# An antibody Fv against a halobacterial output domain

The binder covered a surface of helices and loops on the halobacterial output domain-containing protein from Halorubellus. This surface is rich in acidic side chains, with leucines, prolines and aromatic residues forming hydrophobic patches among them. All structures and outcomes described here were computed, and no binding was measured.

Target sequence: MNAPSFEPTFDADDGRYHLECSWDGRDQPGLVVIQAVADVLGRDPLDLEPLQATVDVDALTKLLTRHETPSLLVTFEYADATVTIDRSGSVTIDPD

Starting Fv: VH: EVQLLQSGAELVRPGALVKLSCKASGFSIASGGIHWVKQRPEQGLEWFGWIIQSQGATIYDPKFQGKASITADTSSNTAYLQLSSLTSEDTAVYYCAGSGQEESGMRYWGQGTSVTVSS VL: DVLMTQTPLSLPVSLGDQASISCRSSQSLQRIRGNRPLEWYLQKPGQSPKLLIYKASNRASGVPDRFSGSGSGTDFTLKISRVEAEDLGVYYCFQNSFLYQTFGGGTKLEIK

Backbone model:
Amino acid sequence: MNAPSFEPTFDADDGRYHLECSWDGRDQPGLVVIQAVADVLGRDPLDLEPLQATVDVDALTKLLTRHETPSLLVTFEYADATVTIDRSGSVTIDPD
Amino acid sequence: EVQLLQSGAELVRPGALVKLSCKASGFSIASGGIHWVKQRPEQGLEWFGWIIQSQGATIYDPKFQGKASITADTSSNTAYLQLSSLTSEDTAVYYCAGSGQEESGMRYWGQGTSVTVSS
Amino acid sequence: DVLMTQTPLSLPVSLGDQASISCRSSQSLQRIRGNRPLEWYLQKPGQSPKLLIYKASNRASGVPDRFSGSGSGTDFTLKISRVEAEDLGVYYCFQNSFLYQTFGGGTKLEIK
Repeated sequence: MNAPSFEPTFDADDGRYHLECSWDGRDQPGLVVIQAVADVLGRDPLDLEPLQATVDVDALTKLLTRHETPSLLVTFEYADATVTIDRSGSVTIDPD
Repeated sequence: EVQLLQSGAELVRPGALVKLSCKASGFSIASGGIHWVKQRPEQGLEWFGWIIQSQGATIYDPKFQGKASITADTSSNTAYLQLSSLTSEDTAVYYCAGSGQEESGMRYWGQGTSVTVSS
Repeated sequence: DVLMTQTPLSLPVSLGDQASISCRSSQSLQRIRGNRPLEWYLQKPGQSPKLLIYKASNRASGVPDRFSGSGSGTDFTLKISRVEAEDLGVYYCFQNSFLYQTFGGGTKLEIK
């Protein structure tokens, strides 16, 4: 059974956490970021600062879900981590 | 003391729209989350979705997307569930439940609102 | 997408018995740092549900120590060491991934 997973996986080679998602389904980029950062930091999503205070979540969603080339990559700091996210569904979390 | 007080029972016709309310006291919905849970007669619990005001986010179970609209008014500390295009399958008790910042889980539950869709 | 399967559907007991209720998820609930987003709720007849266990094994405030939760991965168990009359009702497991939250089908604990 190959169900989607939102759990970040630690990569010892780069010291970062990675997950793969699909933006074509019910997965919304902003919600995925909140959950992934919460997982990596060991915090409850309700305890994280608002993602909207860091990025325009609607704009981020539109950039990642439009049918354009897959060469878009967005990087920003959120809570105590650096987040990198792209159109292919790759999300990377680098905790401070 | 935390309380979630839900609006009164509804008797409505098929195709109608209903808006249920859930007023919180003893905690702020601005910093917590409010879930909505459906229970049809003699059936189990179904999670509908939740609103997380601290994140400005609303998450729905896909089965209820388009049927339900979850909103909140932080000035009145009240969450709302709006159900549209009602059918007999919407006849149920609807609970609101609150999640606080200090502990996981749906810690506080409203008393439930009975919605009956009758033709 | 995460299905939660509870067994048994009905569990008849005598007061004082030990009871054990199983919950199986269609995919692992194991999170990084060992977090297990699995909860147990009790709904007594005519009442709203009440949280018993969170994070698979932690008792919520005010829950007696005769209740214990355990498990990891896809298999979780709620145990009641000595069933009392106020424990009767329907028990639900619940997984609370931020994006995917699902109740199990329920287990009715009732007197033989």

Residues are numbered sequentially along each chain, without an antibody numbering scheme.

In the starting model, heavy-chain Trp50 and Ile52 lay against target Leu46, which sits in an acidic loop. Heavy-chain Gln55 hydrogen-bonded to target Tyr78 and to the backbone of target Leu48, Glu49 and Leu51. CDR-L3 covered the target helix around Leu31 and Gln35, while CDR-L1 reached its end, from Asp39 to Leu41. Each trial was made on the current lead, initially this design, and compared with it.

## The helix and the adjoining loop

The first trial combined glutamate in place of heavy-chain Gly33, lysine in place of light-chain Arg33 and isoleucine in place of light-chain Leu99, and it was predicted to bind much more weakly. In the current lead, the glycine grazed target Leu46, the arginine hydrogen-bonded to the backbone of target Val40, and the leucine rested on target Phe6 and Leu31. The variant could not be placed reliably, so its contacts are unknown and no single substitution can be blamed.

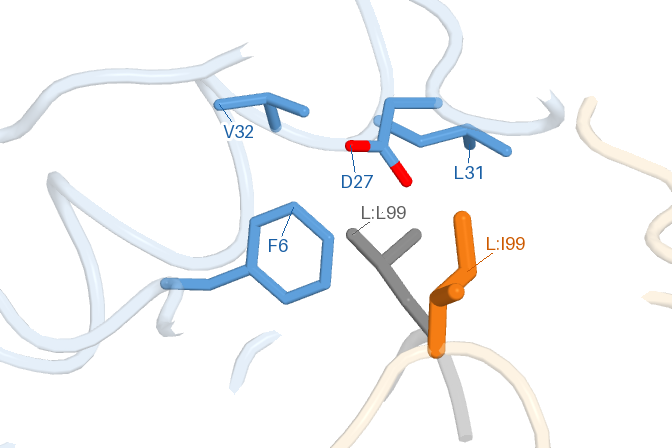
Isoleucine (orange) in place of light-chain Leu99 (gray), laid onto the earlier pose beside target Phe6, Asp27, Leu31 and Val32 (blue). Each close-up shows one of several predicted models, with close polar atoms joined by dashes; only those that persist from model to model count as bonds in the text.

Threonine in place of heavy-chain Ser99, in CDR-H3, left predicted binding about the same. Serine had only brushed target Leu46, whereas threonine, with its extra methyl group, settled against it. That small gain in packing apparently counted for little, and serine stayed.

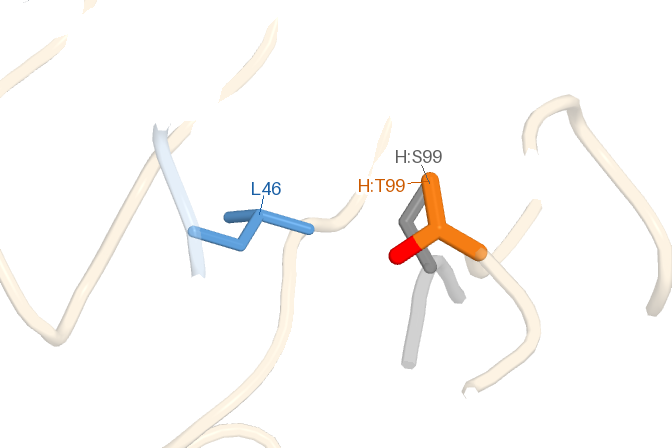
Threonine in place of heavy-chain Ser99, beside target Leu46.

Tyrosine in place of light-chain Arg31, in CDR-L1, was disfavored by the calculation. The arginine had formed a salt bridge with target Asp39, which a neutral ring cannot do. Losing that charge pair is a plausible cause, although the variant's pose was too uncertain to inspect. The starting design remained the current lead.

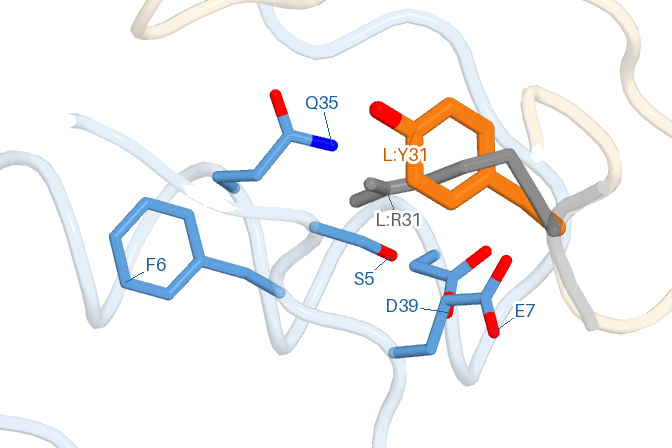
Tyrosine in place of light-chain Arg31, with target Phe6, Glu7, Gln35 and Asp39.

## CDR-L3 along the helix

With arginine in place of light-chain Gln101, the Fv was predicted to bind more tightly, and it became the current lead. Glutamine had made no consistent contact, but the longer arginine hydrogen-bonded to target Gln35. This bond, perhaps helped by a positive charge near an acidic surface, seemed to outweigh losses elsewhere: light-chain Asp1 gave up its salt bridge with target Arg26, and light-chain Ile32 lost its contacts with target Glu7.

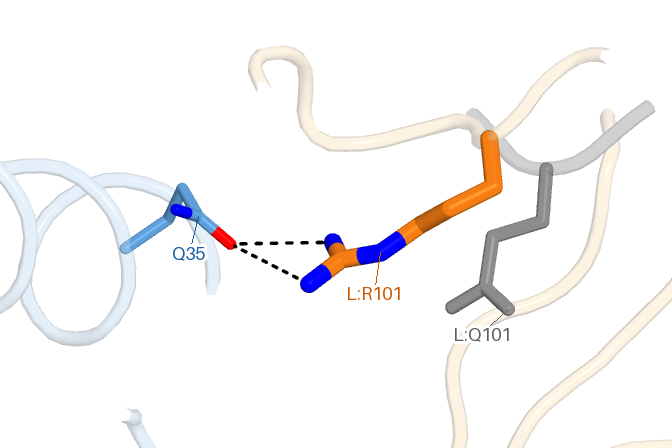
Arginine in place of light-chain Gln101, beside target Gln35.

Glutamate in place of light-chain Tyr100 made no appreciable difference to predicted binding and was not kept. In the current lead, the tyrosine only skimmed target Arg26 and Asp27, and glutamate found no steady partner. There was probably little to lose at this position.

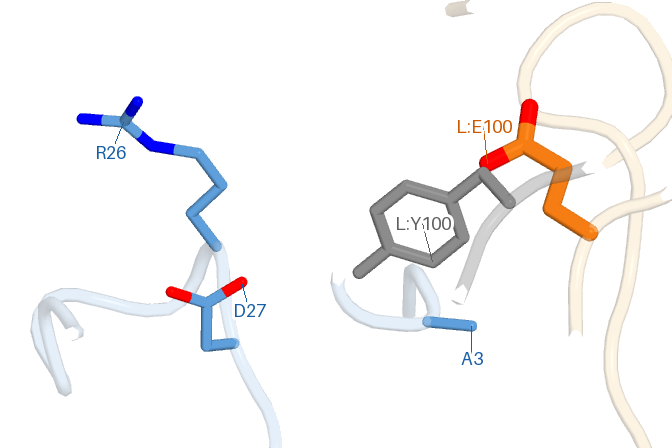
Glutamate in place of light-chain Tyr100, with target Ala3, Arg26 and Asp27.

## CDR-H3 and the acidic loop

Arginine in place of heavy-chain Ser99 was predicted to boost binding and was carried forward. Where serine had scarcely reached target Leu46, arginine lay along it and formed salt bridges with target Asp44 and Asp47. Heavy-chain Glu102 also lost a backbone hydrogen bond to target Asp47, along with a close approach of their like charges. Arginine suits such a loop, offering an aliphatic stem to the leucine and a charged tip to the aspartates. Since threonine had added packing here without benefit, reach and charge were the likelier source of the gain.

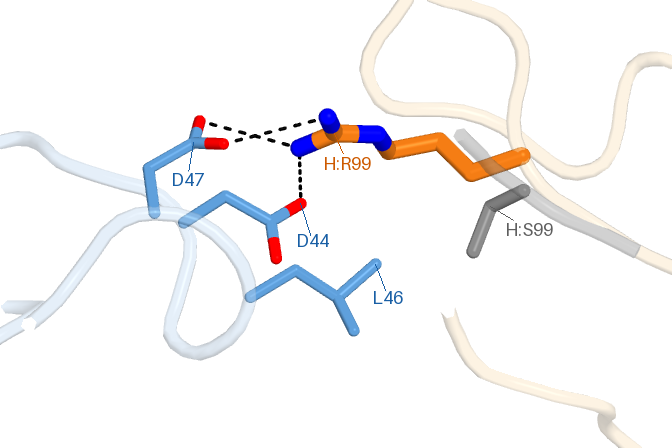
Arginine in place of heavy-chain Ser99, with target Asp44, Leu46 and Asp47.

## The helix face and the N-terminal segment

Leucine in place of heavy-chain Ala57, in CDR-H2, had a strongly negative predicted effect and was set aside. Alanine had lightly touched target Leu31, while leucine pressed against target Gly30 and Val57. Meanwhile, heavy-chain Trp50 came off target Pro45, and light-chain Arg31 lost a salt bridge that it made with target Glu7 in the current lead. In this pose, the larger side chain seemed to be accommodated at the expense of other contacts.

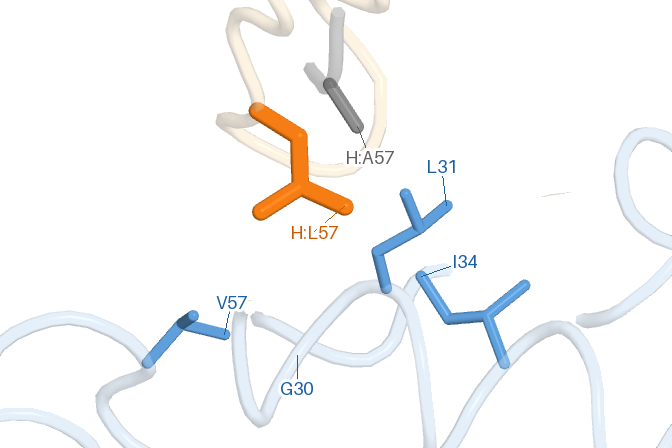
Leucine in place of heavy-chain Ala57, with target Gly30, Leu31, Ile34 and Val57.

The next trial put glycine in place of heavy-chain Ala57, arginine in place of light-chain Ser28 and leucine in place of light-chain Arg101, and the calculation strongly disfavored it. The alanine and serine had made only glancing contacts, with target Leu31 and Glu7 respectively. Light-chain Arg101 had supplied a hydrogen bond to target Gln35 that a leucine side chain cannot make. That loss may have contributed, but with simultaneous substitutions and no trustworthy pose, the cause stayed unresolved.

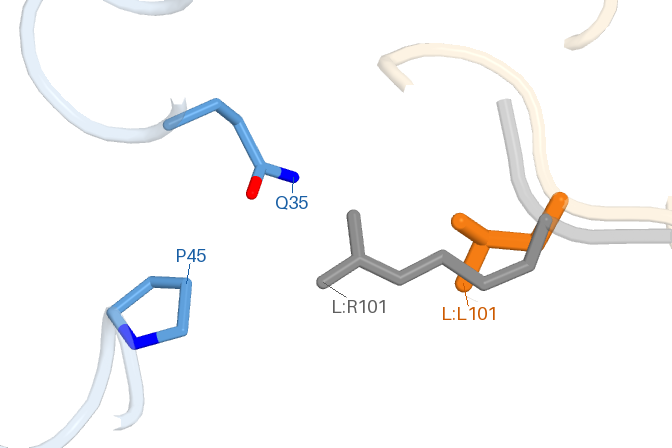
Leucine in place of light-chain Arg101, with target Gln35 and Pro45.

The variant with leucine in place of light-chain Phe98 was predicted to bind worse. This CDR-L3 ring had started on the helix, but in the current lead it lay on target Phe6 and Glu7. Leucine made only marginal contact with target Ser5 and Gln35, suggesting that a smaller, branched side chain could not reproduce the broad packing of the ring.

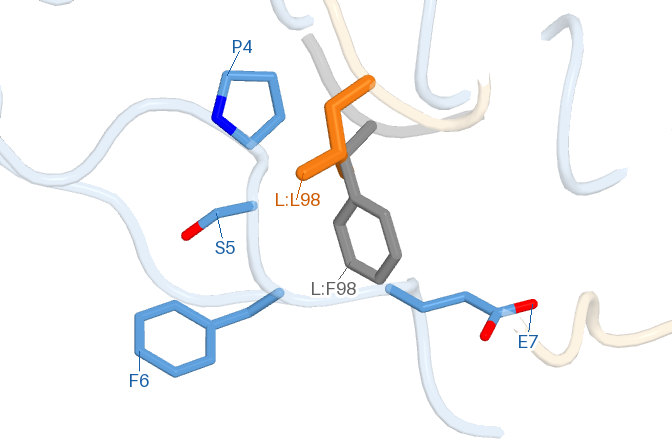
Leucine in place of light-chain Phe98, with target Pro4, Ser5, Phe6 and Glu7.

A trial confined to the light chain, with tyrosine in place of Phe98, isoleucine in place of Leu99 and glycine in place of Arg101, was predicted to diminish binding. Tyrosine kept the packing against target Phe6 but not Glu7, isoleucine still met target Leu31, and glycine gave up the hydrogen bond to target Gln35. Heavy-chain Arg99 also lost its salt bridge with target Asp47. Any of these losses could have mattered, and the current lead was unchanged.

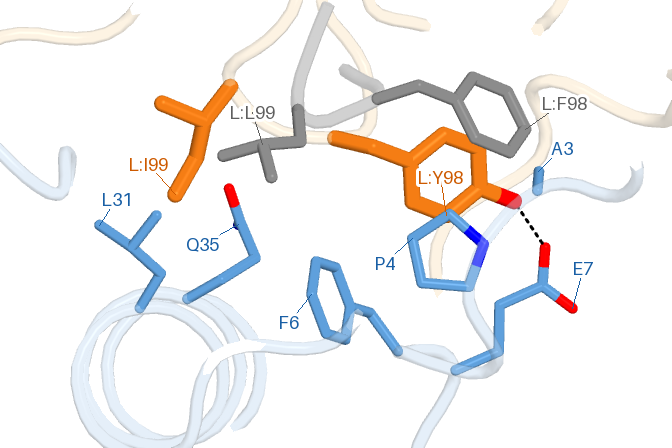
Isoleucine in place of light-chain Leu99 and tyrosine in place of light-chain Phe98, with the old binder laid onto the new pose near target Phe6, Glu7, Leu31 and Gln35.

## The CDR3 loops of both chains

Lysine in place of heavy-chain Gly100 was essentially neutral in the calculation and was not adopted. Glycine had no stable contact, and lysine merely grazed target Leu46, without finding an acidic partner. Neighboring heavy-chain Gln101 gained a hydrogen bond to the backbone of that leucine, while light-chain Arg31 lost its salt bridge with target Glu7, so gains and losses may have cancelled.

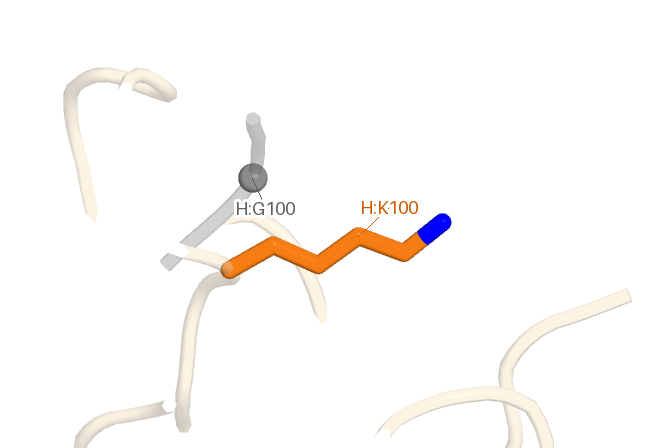
Lysine in place of heavy-chain Gly100, with the old binder laid onto the new pose and no target residue near enough to be drawn.

For tyrosine in place of light-chain Phe98, now on its own, the predicted effect was negative. Phenylalanine's packing on target Phe6 and Glu7 gave way to faint contacts with those residues and target Ser5. Taken with the leucine trial, this suggested that the site preferred a flat, wholly nonpolar ring, and phenylalanine was retained.

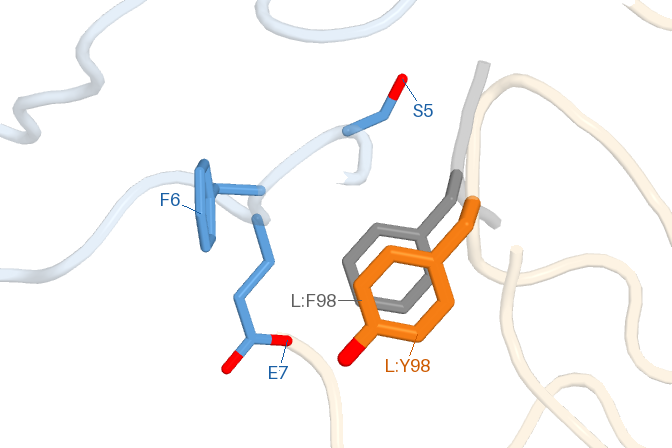
Tyrosine in place of light-chain Phe98, with target Ser5, Phe6 and Glu7.

## Around the end of the helix

Leucine in place of heavy-chain Ala57, lysine in place of heavy-chain Gly100 and arginine in place of light-chain Ile32 were together predicted to bind far better, and all three entered the current lead. The pose shifted. The isoleucine had contacted target Tyr17 and Val40, whereas the arginine lay against target Phe10 and Tyr17, aromatic rings of the kind that often pair well with a guanidinium group. The leucine rested on target Gln35 and Pro45, replacing alanine's slight contact with target Leu31, and the lysine again only brushed target Leu46. Heavy-chain Trp50 exchanged target Pro45 for Asp44, and heavy-chain Ile52 picked up that proline.

Alone on the same background, the leucine had been strongly disfavored and the lysine neutral. The arginine may therefore have enabled a pose in which leucine fitted, but it was never tried alone, so the credit belongs to the combination.

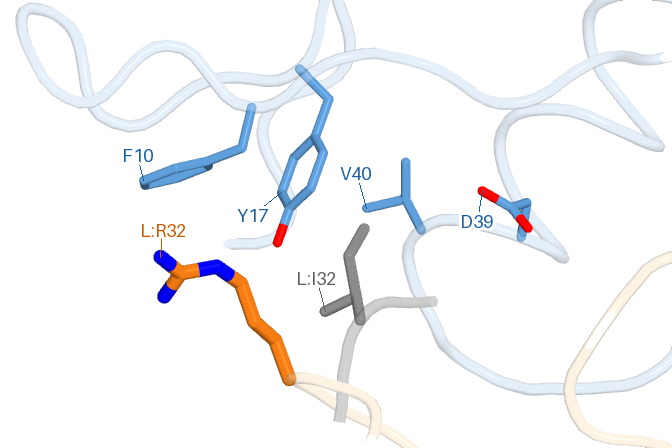
Arginine in place of light-chain Ile32, with target Phe10, Tyr17, Asp39 and Val40.

With serine in place of heavy-chain Gly32, in CDR-H1, the Fv was predicted to bind more weakly. Both residues made only slight contact with target Leu46, so the contacts did not explain the result. Glycine, which was kept, may allow a backbone conformation less accessible to serine.

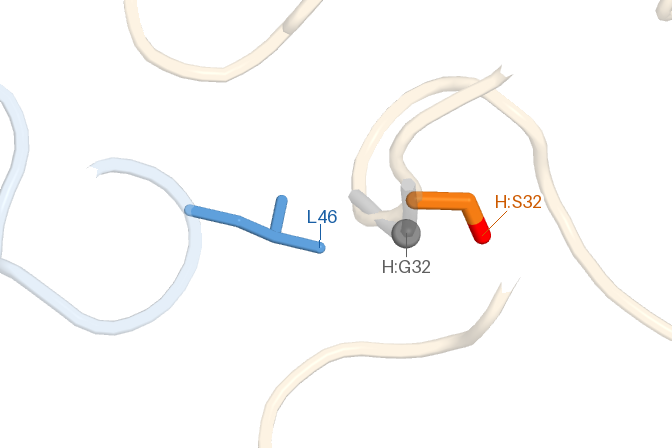
Serine in place of heavy-chain Gly32, beside target Leu46.

Asparagine in place of light-chain Arg33 was disfavored by the calculation. In the shifted pose, arginine stretched across target Leu41 and Pro95 and formed a salt bridge with target Asp96. The short, neutral asparagine hardly reached target Leu41 and Gly42, and light-chain Arg31 lost both its salt bridge and its hydrogen bond to target Asp39. Length and charge probably both mattered here.

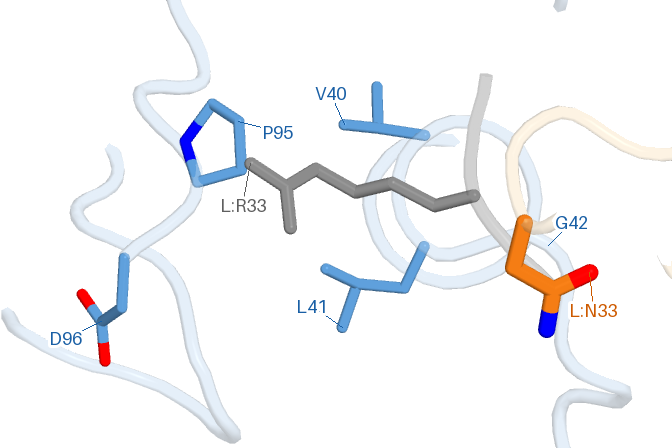
Asparagine in place of light-chain Arg33, with target Leu41, Gly42, Pro95 and Asp96.

## The interface as a whole

The best design was predicted to bind far more tightly than the starting Fv, and its interface was modelled with confidence. Its heavy chain carried leucine in place of Ala57, arginine in place of Ser99 and lysine in place of Gly100. Its light chain carried arginine in place of both Ile32 and Gln101.

Final Fv: VH: EVQLLQSGAELVRPGALVKLSCKASGFSIASGGIHWVKQRPEQGLEWFGWIIQSQGLTIYDPKFQGKASITADTSSNTAYLQLSSLTSEDTAVYYCAGRKQEESGMRYWGQGTSVTVSS VL: DVLMTQTPLSLPVSLGDQASISCRSSQSLQRRRGNRPLEWYLQKPGQSPKLLIYKASNRASGVPDRFSGSGSGTDFTLKISRVEAEDLGVYYCFQNSFLYRTFGGGTKLEIK

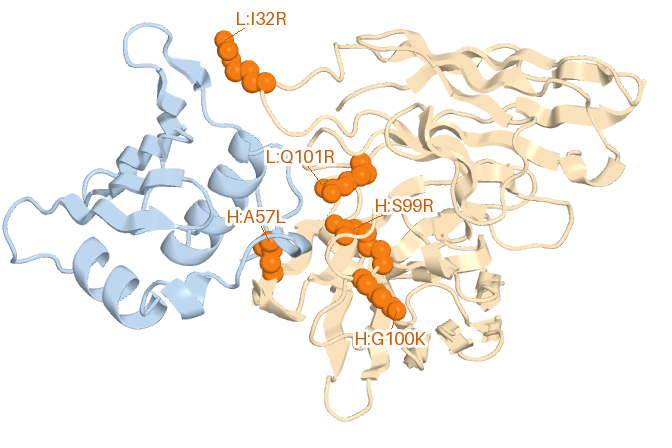
The whole final complex, with the target pale blue, the binder pale orange and the side chains that differ from the start as orange spheres.

The predictions favor arginines that reach specific acidic partners on this target. In the final model, heavy-chain Arg99 paired with target Asp44 and Asp47, and light-chain Arg36 and Arg101 also converged on target Asp44, the latter having left target Gln35. Light-chain Arg31 and Arg33 paired with target Asp39 and Asp96 respectively. Positive charge without a partner, as with lysine at heavy-chain position 100, brought no predicted gain by itself.

Alongside these charges, the favored model has hydrophobic cover for target Pro45 and Leu46 from heavy-chain Trp50 and Ile52, and hydrogen bonds from heavy-chain Gln55 to the target backbone, although none of these binder positions was varied. Arginine at light-chain position 32, against the target's aromatic patch, and leucine at heavy-chain position 57 are supported only as part of the combination that shifted the pose.

The predictions argue against neutral replacements for light-chain Arg31 and Arg33, serine at heavy-chain position 32, and leucine introduced alone at heavy-chain position 57. They also favor phenylalanine over leucine or tyrosine at light-chain position 98, though that preference was tested only before the pose shifted.